Side-chain edits in a minibinder against a bacterial DUF3795 domain-containing protein

Target sequence: MQPVLSRCGYRCDLCLAYKPNVEKTPANQQILSDGWFKYFGFRIEAANIVCDGCMGDHLKLIDLACPVRPCVIEKGLQTCAACDEYVCEKLKERMVIFEEVKQRMRNDIPEDDYYYLIQPYENKRRLNYYKLTGEIIK

Starting binder, 93 residues: SKMMLRTKVAKFVFEYLQEKGIKFLKEHGKLNRYAEQKAIDIVFDLMMNNKQLIALIDEVVEKGMSEEEYKKYIEERIQGVIDELKEKLKKVN

Here is the predicted structure of the unmutated complex.
């Protein structure tokens, strides 16, 4: 699967909620339901965890209250990396920073939890790299 | 085109500084997943905000240097940026 960079810099292709990933391994929906609650404080029932990614039209999305997607679309931009207000308060509301998650949990993050629940959403470095090079970093 | 050259130069600089940062962390017994990610963040901050590095990249792109030329040119002039990277990494826990 080719890399898919969302408007806020998430890697949809790495997200277990992304429809192609759910179709491959439906059991991972429960991992996300529990993991999002554990690390980010929100709960979506596993059977409802399917996402088309935010780059298309007529979309099923997980984050219906996202402030980034409508902003980026209204400005006619592909991603926040192209915005003159880069790292605004809207983007900050959707940034996942591993050190902050670790501090909040007051514990080391299990390796599987990192790869399933954190890494897909580490958007700062992906937006920075895209801003500098026009390419998507892993 | 100059846009394609800028992309290639930016990738080279990022990878070069990342390599230097990882080597430094390893040599000082600090290498782990957290420190590696912090090094990446510092490299991005340098590439976006360090005036010497920005000017160096701009110069290489404006002169239209070949790959062999810009790698050598940058390597000869980037030590001050490497030193700043290392100083910031000393503060990583």
């Amino acid at each position: 699967m080719q890399p898919v960079l969302s408007r806020c810099g998430y890697r949809c292709d790495l997200c277990l909620a992304y429809k192609p990933n759910v179709e491959k391994t439906p059991a991972n929906q429960q991992i996300l339901s529990d993991g999002w609650f554990k690390y980010f404080g929100f709960r979506i029932e596993a059977a409802n965890i399917v996402c088309d990614g935010c780059m298309g039209d007529h979309l099923k999305l997980i984050d219906l209250a996202c402030p980034v997607r409508p902003c980026v679309i209204e400005k006619g931009l592909q991603t926040c990396a192209a915005c003159d207000e880069y790292v605004c308060e809207k983007l900050k509301e959707r940034m996942v920073i591993f050190e902050e998650v670790k501090q909040r949990m007051r514990n080391d993050i299990p390796e599987d939890d990192y790869y399933y629940l954190i890494q897909p959403y580490e958007n700062k470095r992906r937006l920075n790299y895209y801003k500098l090079t026009g390419e998507i970093i892993k | 085109s100059k846009m394609m050259l800028r992309t290639k130069v930016a990738k080279f600089v990022f990878e070069y500084l990342q390599e230097k940062g990882i080597k430094f962390l390893k040599e000082h017994g600090k290498l782990n997943r957290y420190a590696e990610q912090k090094a990446i963040d510092i490299v991005f901050d340098l590439m976006m905000n360090n005036k010497q590095l920005i000017a160096l990249i701009d110069e290489v792109v404006e002169k239209g240097m070949s790959e062999e030329e810009y790698k050598k040119y940058i390597e000869e002039r980037i030590q001050g940026v490497i030193d700043e990277l290392k100083e910031k990494l000393k503060k990583v826990n």

The binder meets a largely helical site with two helices of its own. Helix 1 lies against target Y129 and T133 and the loop residues E135 and I137. Helix 2 runs from target F98, E111 and Y114, past R125, to N128, K131 and L132.

Nothing here is measured in an experiment: structures and outcomes alike are computed predictions. Each candidate is made from, and compared with, the template, meaning the best design so far.

1. Problem: Binder K11, in helix 1, touches target T133 and forms a salt bridge with E135. What does K11→A do? Solution: The modelled interface deteriorates sharply, and K11 stays. No reliable bound arrangement emerges, so the new contacts are unknown, but losing the charge pair and the long side chain is a plausible cause.

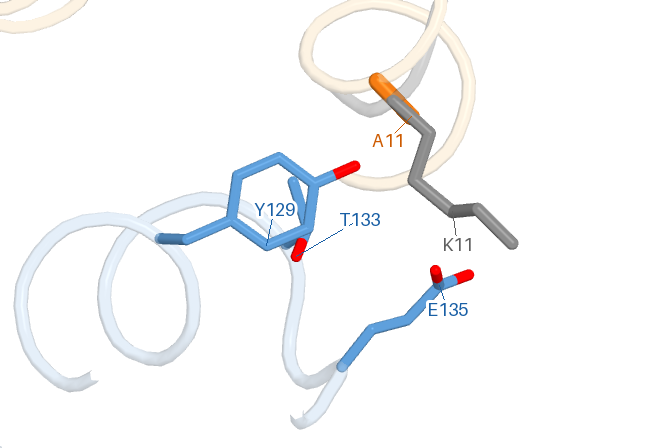
K11→A near target Y129, T133 and E135, with the old side chain gray, the new one orange and target residues blue. Dashes in these pictures mark polar contacts in a single prediction; some don't hold up in repeat predictions, and the text doesn't count them.

2. Problem: Binder A10, in helix 1, only grazes target L132 and T133. How does A10→N fare? Solution: The candidate is expected to be a stronger binder and becomes the template. N10 rests against L132 and hydrogen-bonds to its backbone. The amide probably helps by satisfying a main-chain group, which alanine's methyl cannot do.

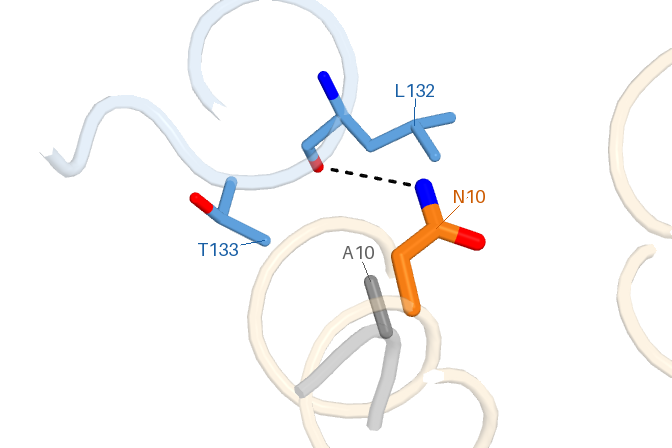
A10→N beside target L132 and T133.

3. Problem: Binder N10 now holds the backbone of target L132. What follows from N10→Y? Solution: The modelled interaction gets much weaker, so N10 remains. Tyrosine still contacts L132 but lacks the hydrogen bond, suggesting that bulk cannot replace a well-placed amide. Elsewhere, binder K38 gains contact with target E99, while binder Q37 loses a hydrogen bond to target E122.

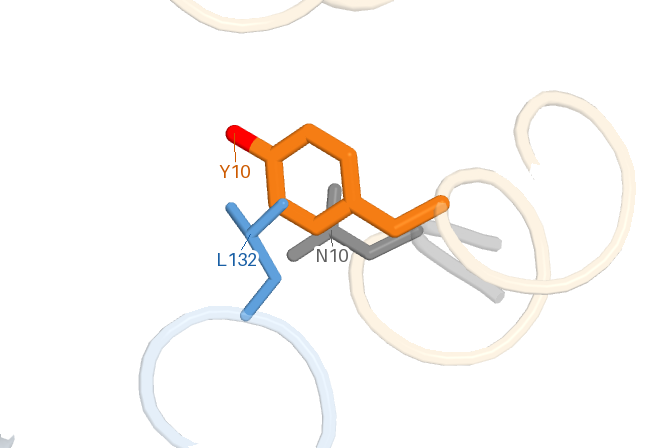
N10→Y beside target L132.

4. Problem: Binder F44, in helix 2, sits against target R125, N128, Y129 and L132. What happens with F44→L? Solution: The modelled interface improves greatly, and the edit is carried forward. Leucine keeps all those neighbours except L132. Target R125 gains a hydrogen bond from binder Q37 and a salt bridge from D41, and binder I40 reaches target I137. Binder R33 leaves target Y114, and Q37 gives up hydrogen bonds to target Y114 and E122. The smaller hydrophobic side chain may let the helix settle better around R125.

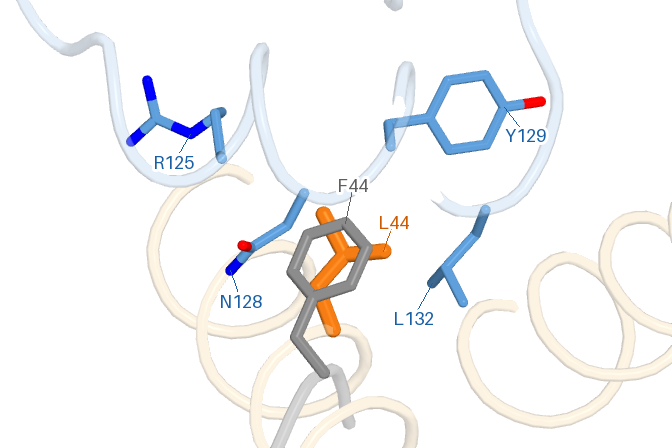
F44→L among target R125, N128, Y129 and L132.

5. Problem: Binder T7, in helix 1, leans on target T133. Does T7→K matter? Solution: Predicted binding is about the same, and the template stands. K7 also touches T133, while binder K11 loses its contact there. Lysine's hydrocarbon stem probably substitutes for threonine's surface.

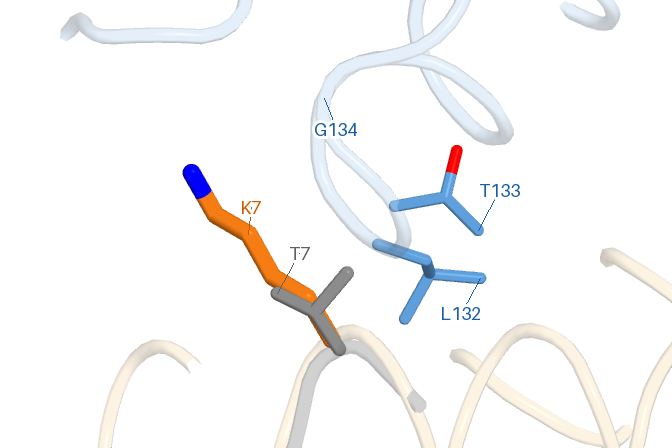
T7→K near target L132, T133 and G134.

6. Problem: Binder D45, in helix 2, forms a salt bridge with target K124. What comes of D45→M? Solution: The modelled interaction holds level, and D45 is retained. Methionine finds no lasting partner on the target, which suggests that this salt bridge contributes little, as is common for charge pairs exposed to water.

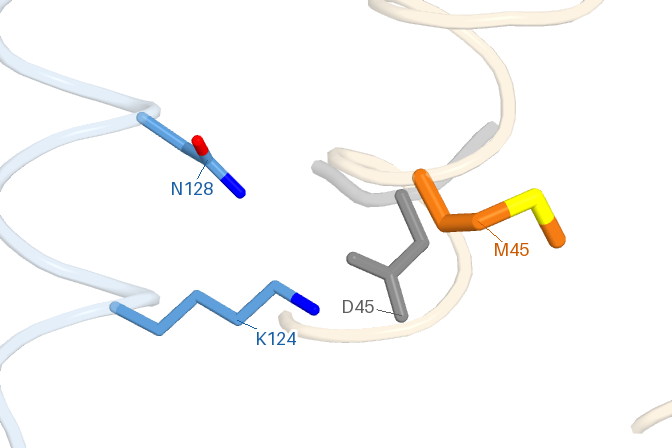
D45→M near target K124 and N128.

7. Problem: Binder T7 still contacts target T133. What is the effect of T7→N? Solution: The modelled interface is about as good as before, so T7 stays. N7 touches T133 and hydrogen-bonds to its backbone, but binder K11 slips off T133. The gain and loss may cancel, or both may be minor.

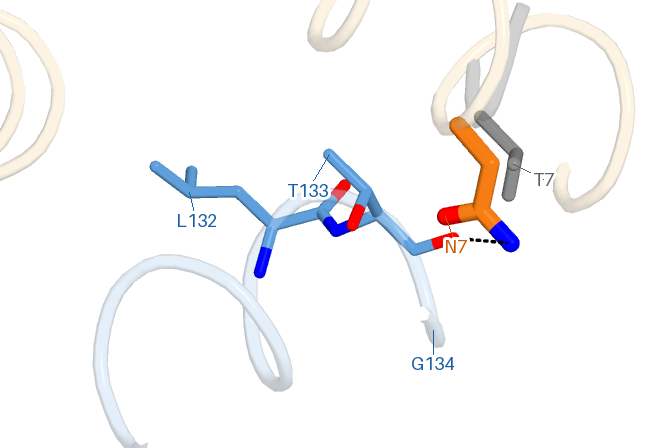
T7→N near target L132, T133 and G134.

8. Problem: Binder M48, in helix 2, lies across target N128, K131 and L132. How does M48→N compare? Solution: A weaker binder is expected, and the edit is dropped. N48 reaches only L132. A short polar side chain probably cannot cover the surface that flexible, nonpolar methionine does.

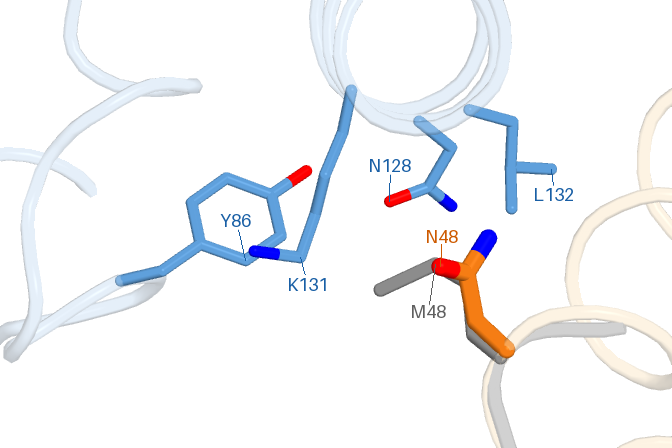
M48→N among target Y86, N128, K131 and L132.

9. Problem: Binder D41, in helix 2, forms a salt bridge with target R125 but sits near the like-charged E122. What does D41→W bring? Solution: The modelled interface deteriorates, leaving the template as it is. Tryptophan contacts both residues but cannot pair with arginine's charge, and binder D45 loses its bridge to target K124. The lost pairing with R125 likely outweighs any relief from repulsion.

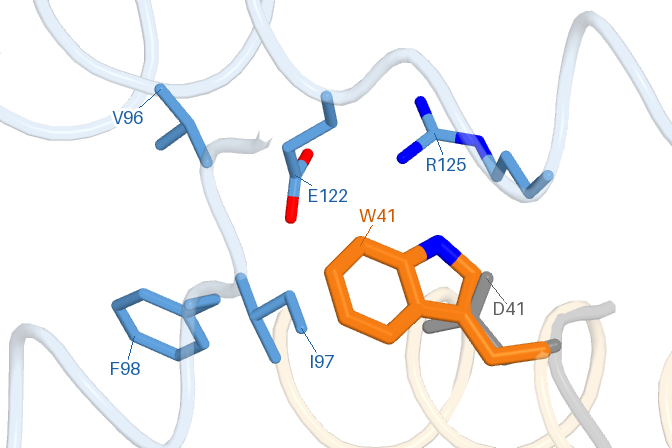
D41→W near target F98, E122 and R125.

10. Problem: Binder Q37, in helix 2, touches target R125 and hydrogen-bonds to it. Where does Q37→A lead? Solution: Expected binding hardly changes, and Q37 is kept. Alanine merely brushes target Y114 and R125, so the glutamine's hydrogen bond appears dispensable.

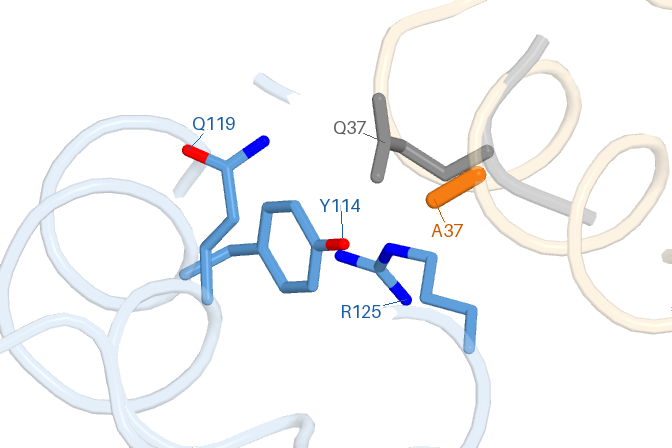
Q37→A near target Y114, Q119 and R125.

11. Problem: In this template, binder R33 in helix 2 rests on target Y115. What does R33→V change? Solution: The modelled interaction is essentially unchanged, and R33 remains. Valine contacts target E111 and Y115. Arginine makes no salt bridge in this template, so a small nonpolar side chain can apparently do the same job.

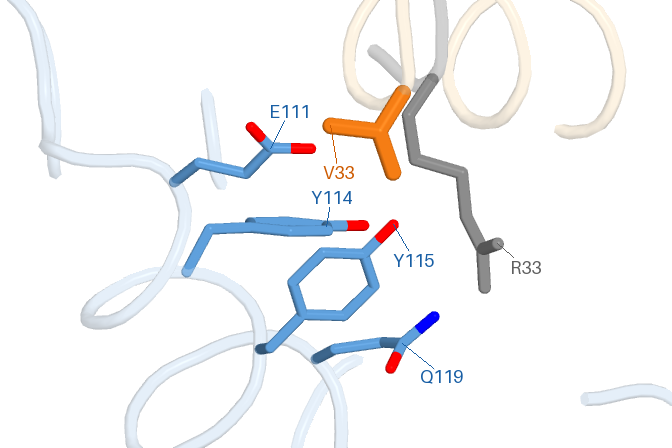
R33→V near target E111, Y114, Y115 and Q119.

12. Problem: Binder M48 spans target N128, K131 and L132. How does M48→K turn out? Solution: The modelled interaction gets weaker, so methionine stays. K48 makes no persistent contact, binder K11 leaves target T133, and binder D45 loses its bridge to target K124. Length alone seems insufficient, and a positive charge may be unwelcome beside K131 and nonpolar L132.

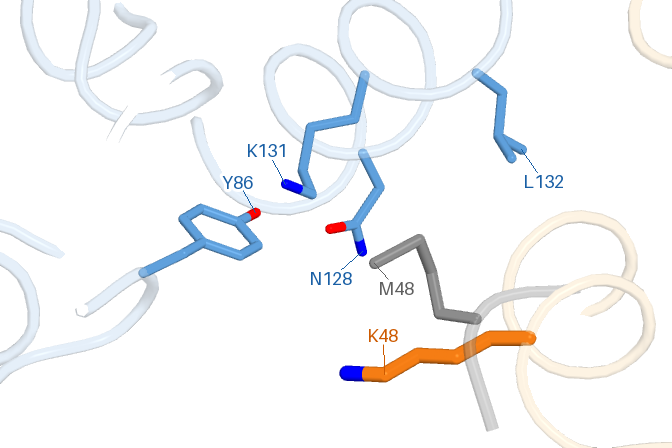
M48→K among target Y86, N128, K131 and L132.

13. Problem: Binder K11 contacts target T133 and pairs with E135. What results from K11→M? Solution: This candidate is expected to be a weaker binder and is set aside. Methionine keeps T133 but loses E135, and binder I40 parts from target I137. Since methionine approximates lysine's shape, this result and the alanine candidate both point to a role for the positive charge.

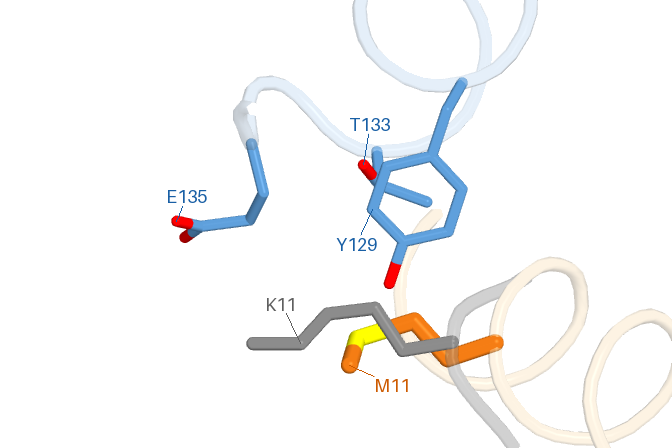
K11→M near target Y129, T133 and E135.

14. Problem: Binder Y34, in helix 2, lies against target F98. What happens with Y34→E? Solution: The modelled interface improves, and this candidate becomes the template. E34 keeps the F98 contact and forms a salt bridge with target K102, which probably outweighs having the negative target E99 nearby. Binder R33 now touches target Y114, binder Q37 moves its hydrogen bond from target R125 to Y114, and binder I40 loses target I137.

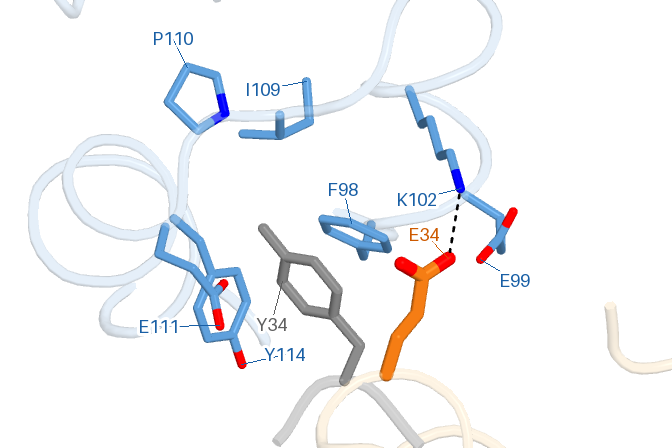
Y34→E near target F98, E99, K102 and Y114.

15. Problem: Binder R33 now forms a salt bridge with target E111 and contacts Y114 and Y115. How does R33→I fare? Solution: The modelled interaction gets weaker, and R33 is kept. Isoleucine touches E111 and Y114 but loses the bridge and Y115. Binder Q37 switches its hydrogen bond back to target R125, and binder D41 lies against R125, near the like-charged target E122. Valine was likely tolerated earlier because arginine had less to lose in that template.

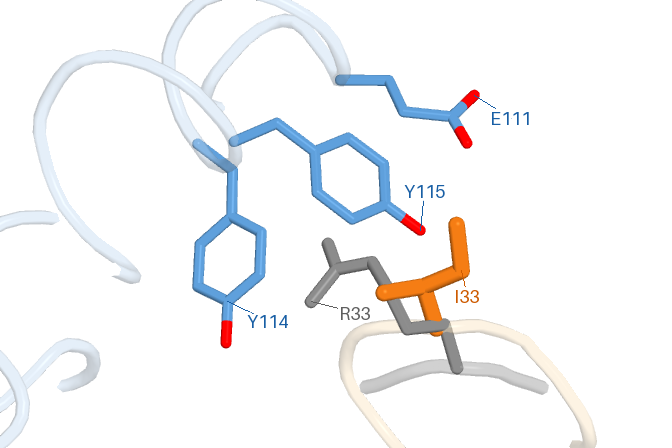
R33→I beside target E111, Y114 and Y115.

16. Problem: Binder Q37 hydrogen-bonds to target Y114 and touches both it and R125. What follows from Q37→L? Solution: Predicted binding stays about level, and the template is unchanged. Leucine keeps only the R125 contact. As with alanine, giving up the amide seems to cost little.

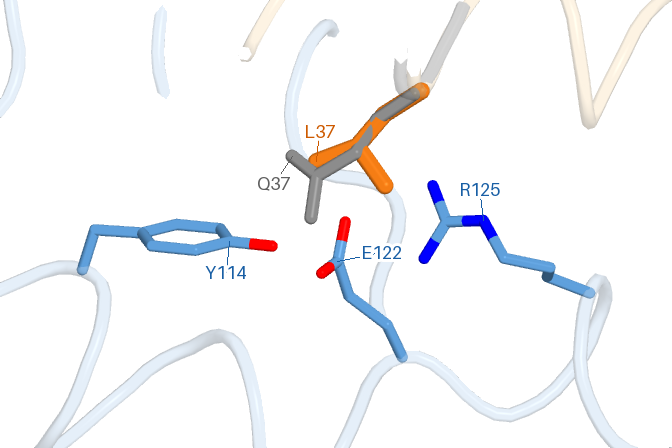
Q37→L near target Y114, E122 and R125.

17. Problem: Binder I40, in helix 2, sits against target R125. What does I40→A do? Solution: The modelled interface is neither clearly better nor worse, and I40 stays. Alanine scarcely reaches R125, suggesting that bulk here adds little in this template.

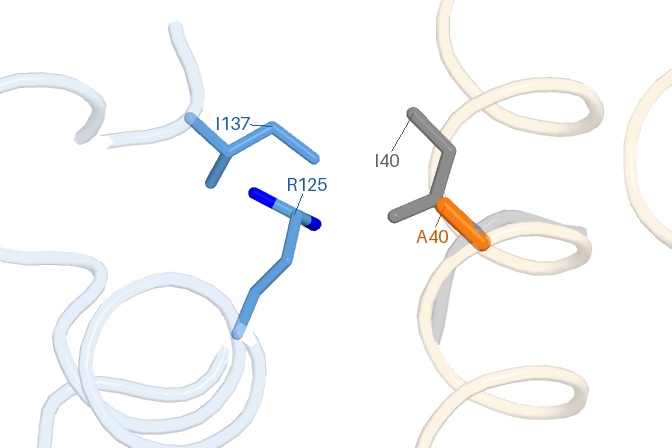
I40→A near target R125 and I137.

The best design of the series carries A10→N / Y34→E / F44→L. Its interface is predicted with confidence, and it is expected to be a much stronger binder than the start.

Final sequence: SKMMLRTKVNKFVFEYLQEKGIKFLKEHGKLNREAEQKAIDIVLDLMMNNKQLIALIDEVVEKGMSEEEYKKYIEERIQGVIDELKEKLKKVN

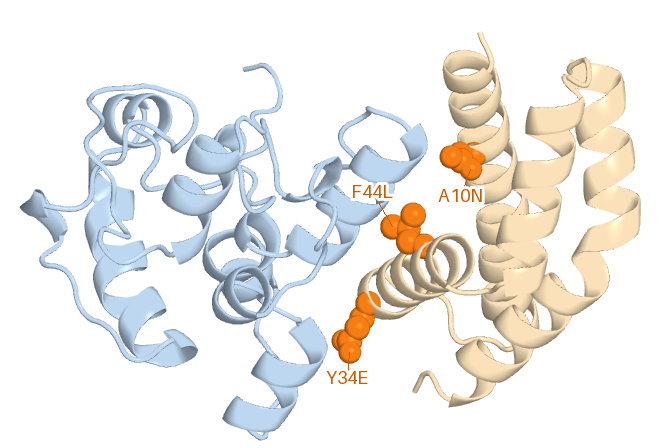
The final complex, with the target pale blue, the binder pale orange and the side chains that differ from the start as orange spheres.

What does this target want from a binder? On helix 1, the predictions favor asparagine at position 10, bonded to the backbone of target L132, and a positive side chain at 11, paired with target E135. On helix 2, they favor leucine over phenylalanine at 44, against target R125, N128 and Y129, and a long nonpolar side chain at 48, which in the final model covers target Y86, N128, K131 and L132. They also favor complementary charges: binder R33 with target E111, binder E34 with target K102, and binder D41 with target R125.

Binder positions 7, 37, 40 and 45 tolerate the edits tried, while binder F14, K38 and M47 make contacts whose importance is untested. The predictions argue against aromatic bulk at 10, 41 or 44, asparagine or lysine at 48, and removing the charge at 11, or at 33 when it is paired with target E111.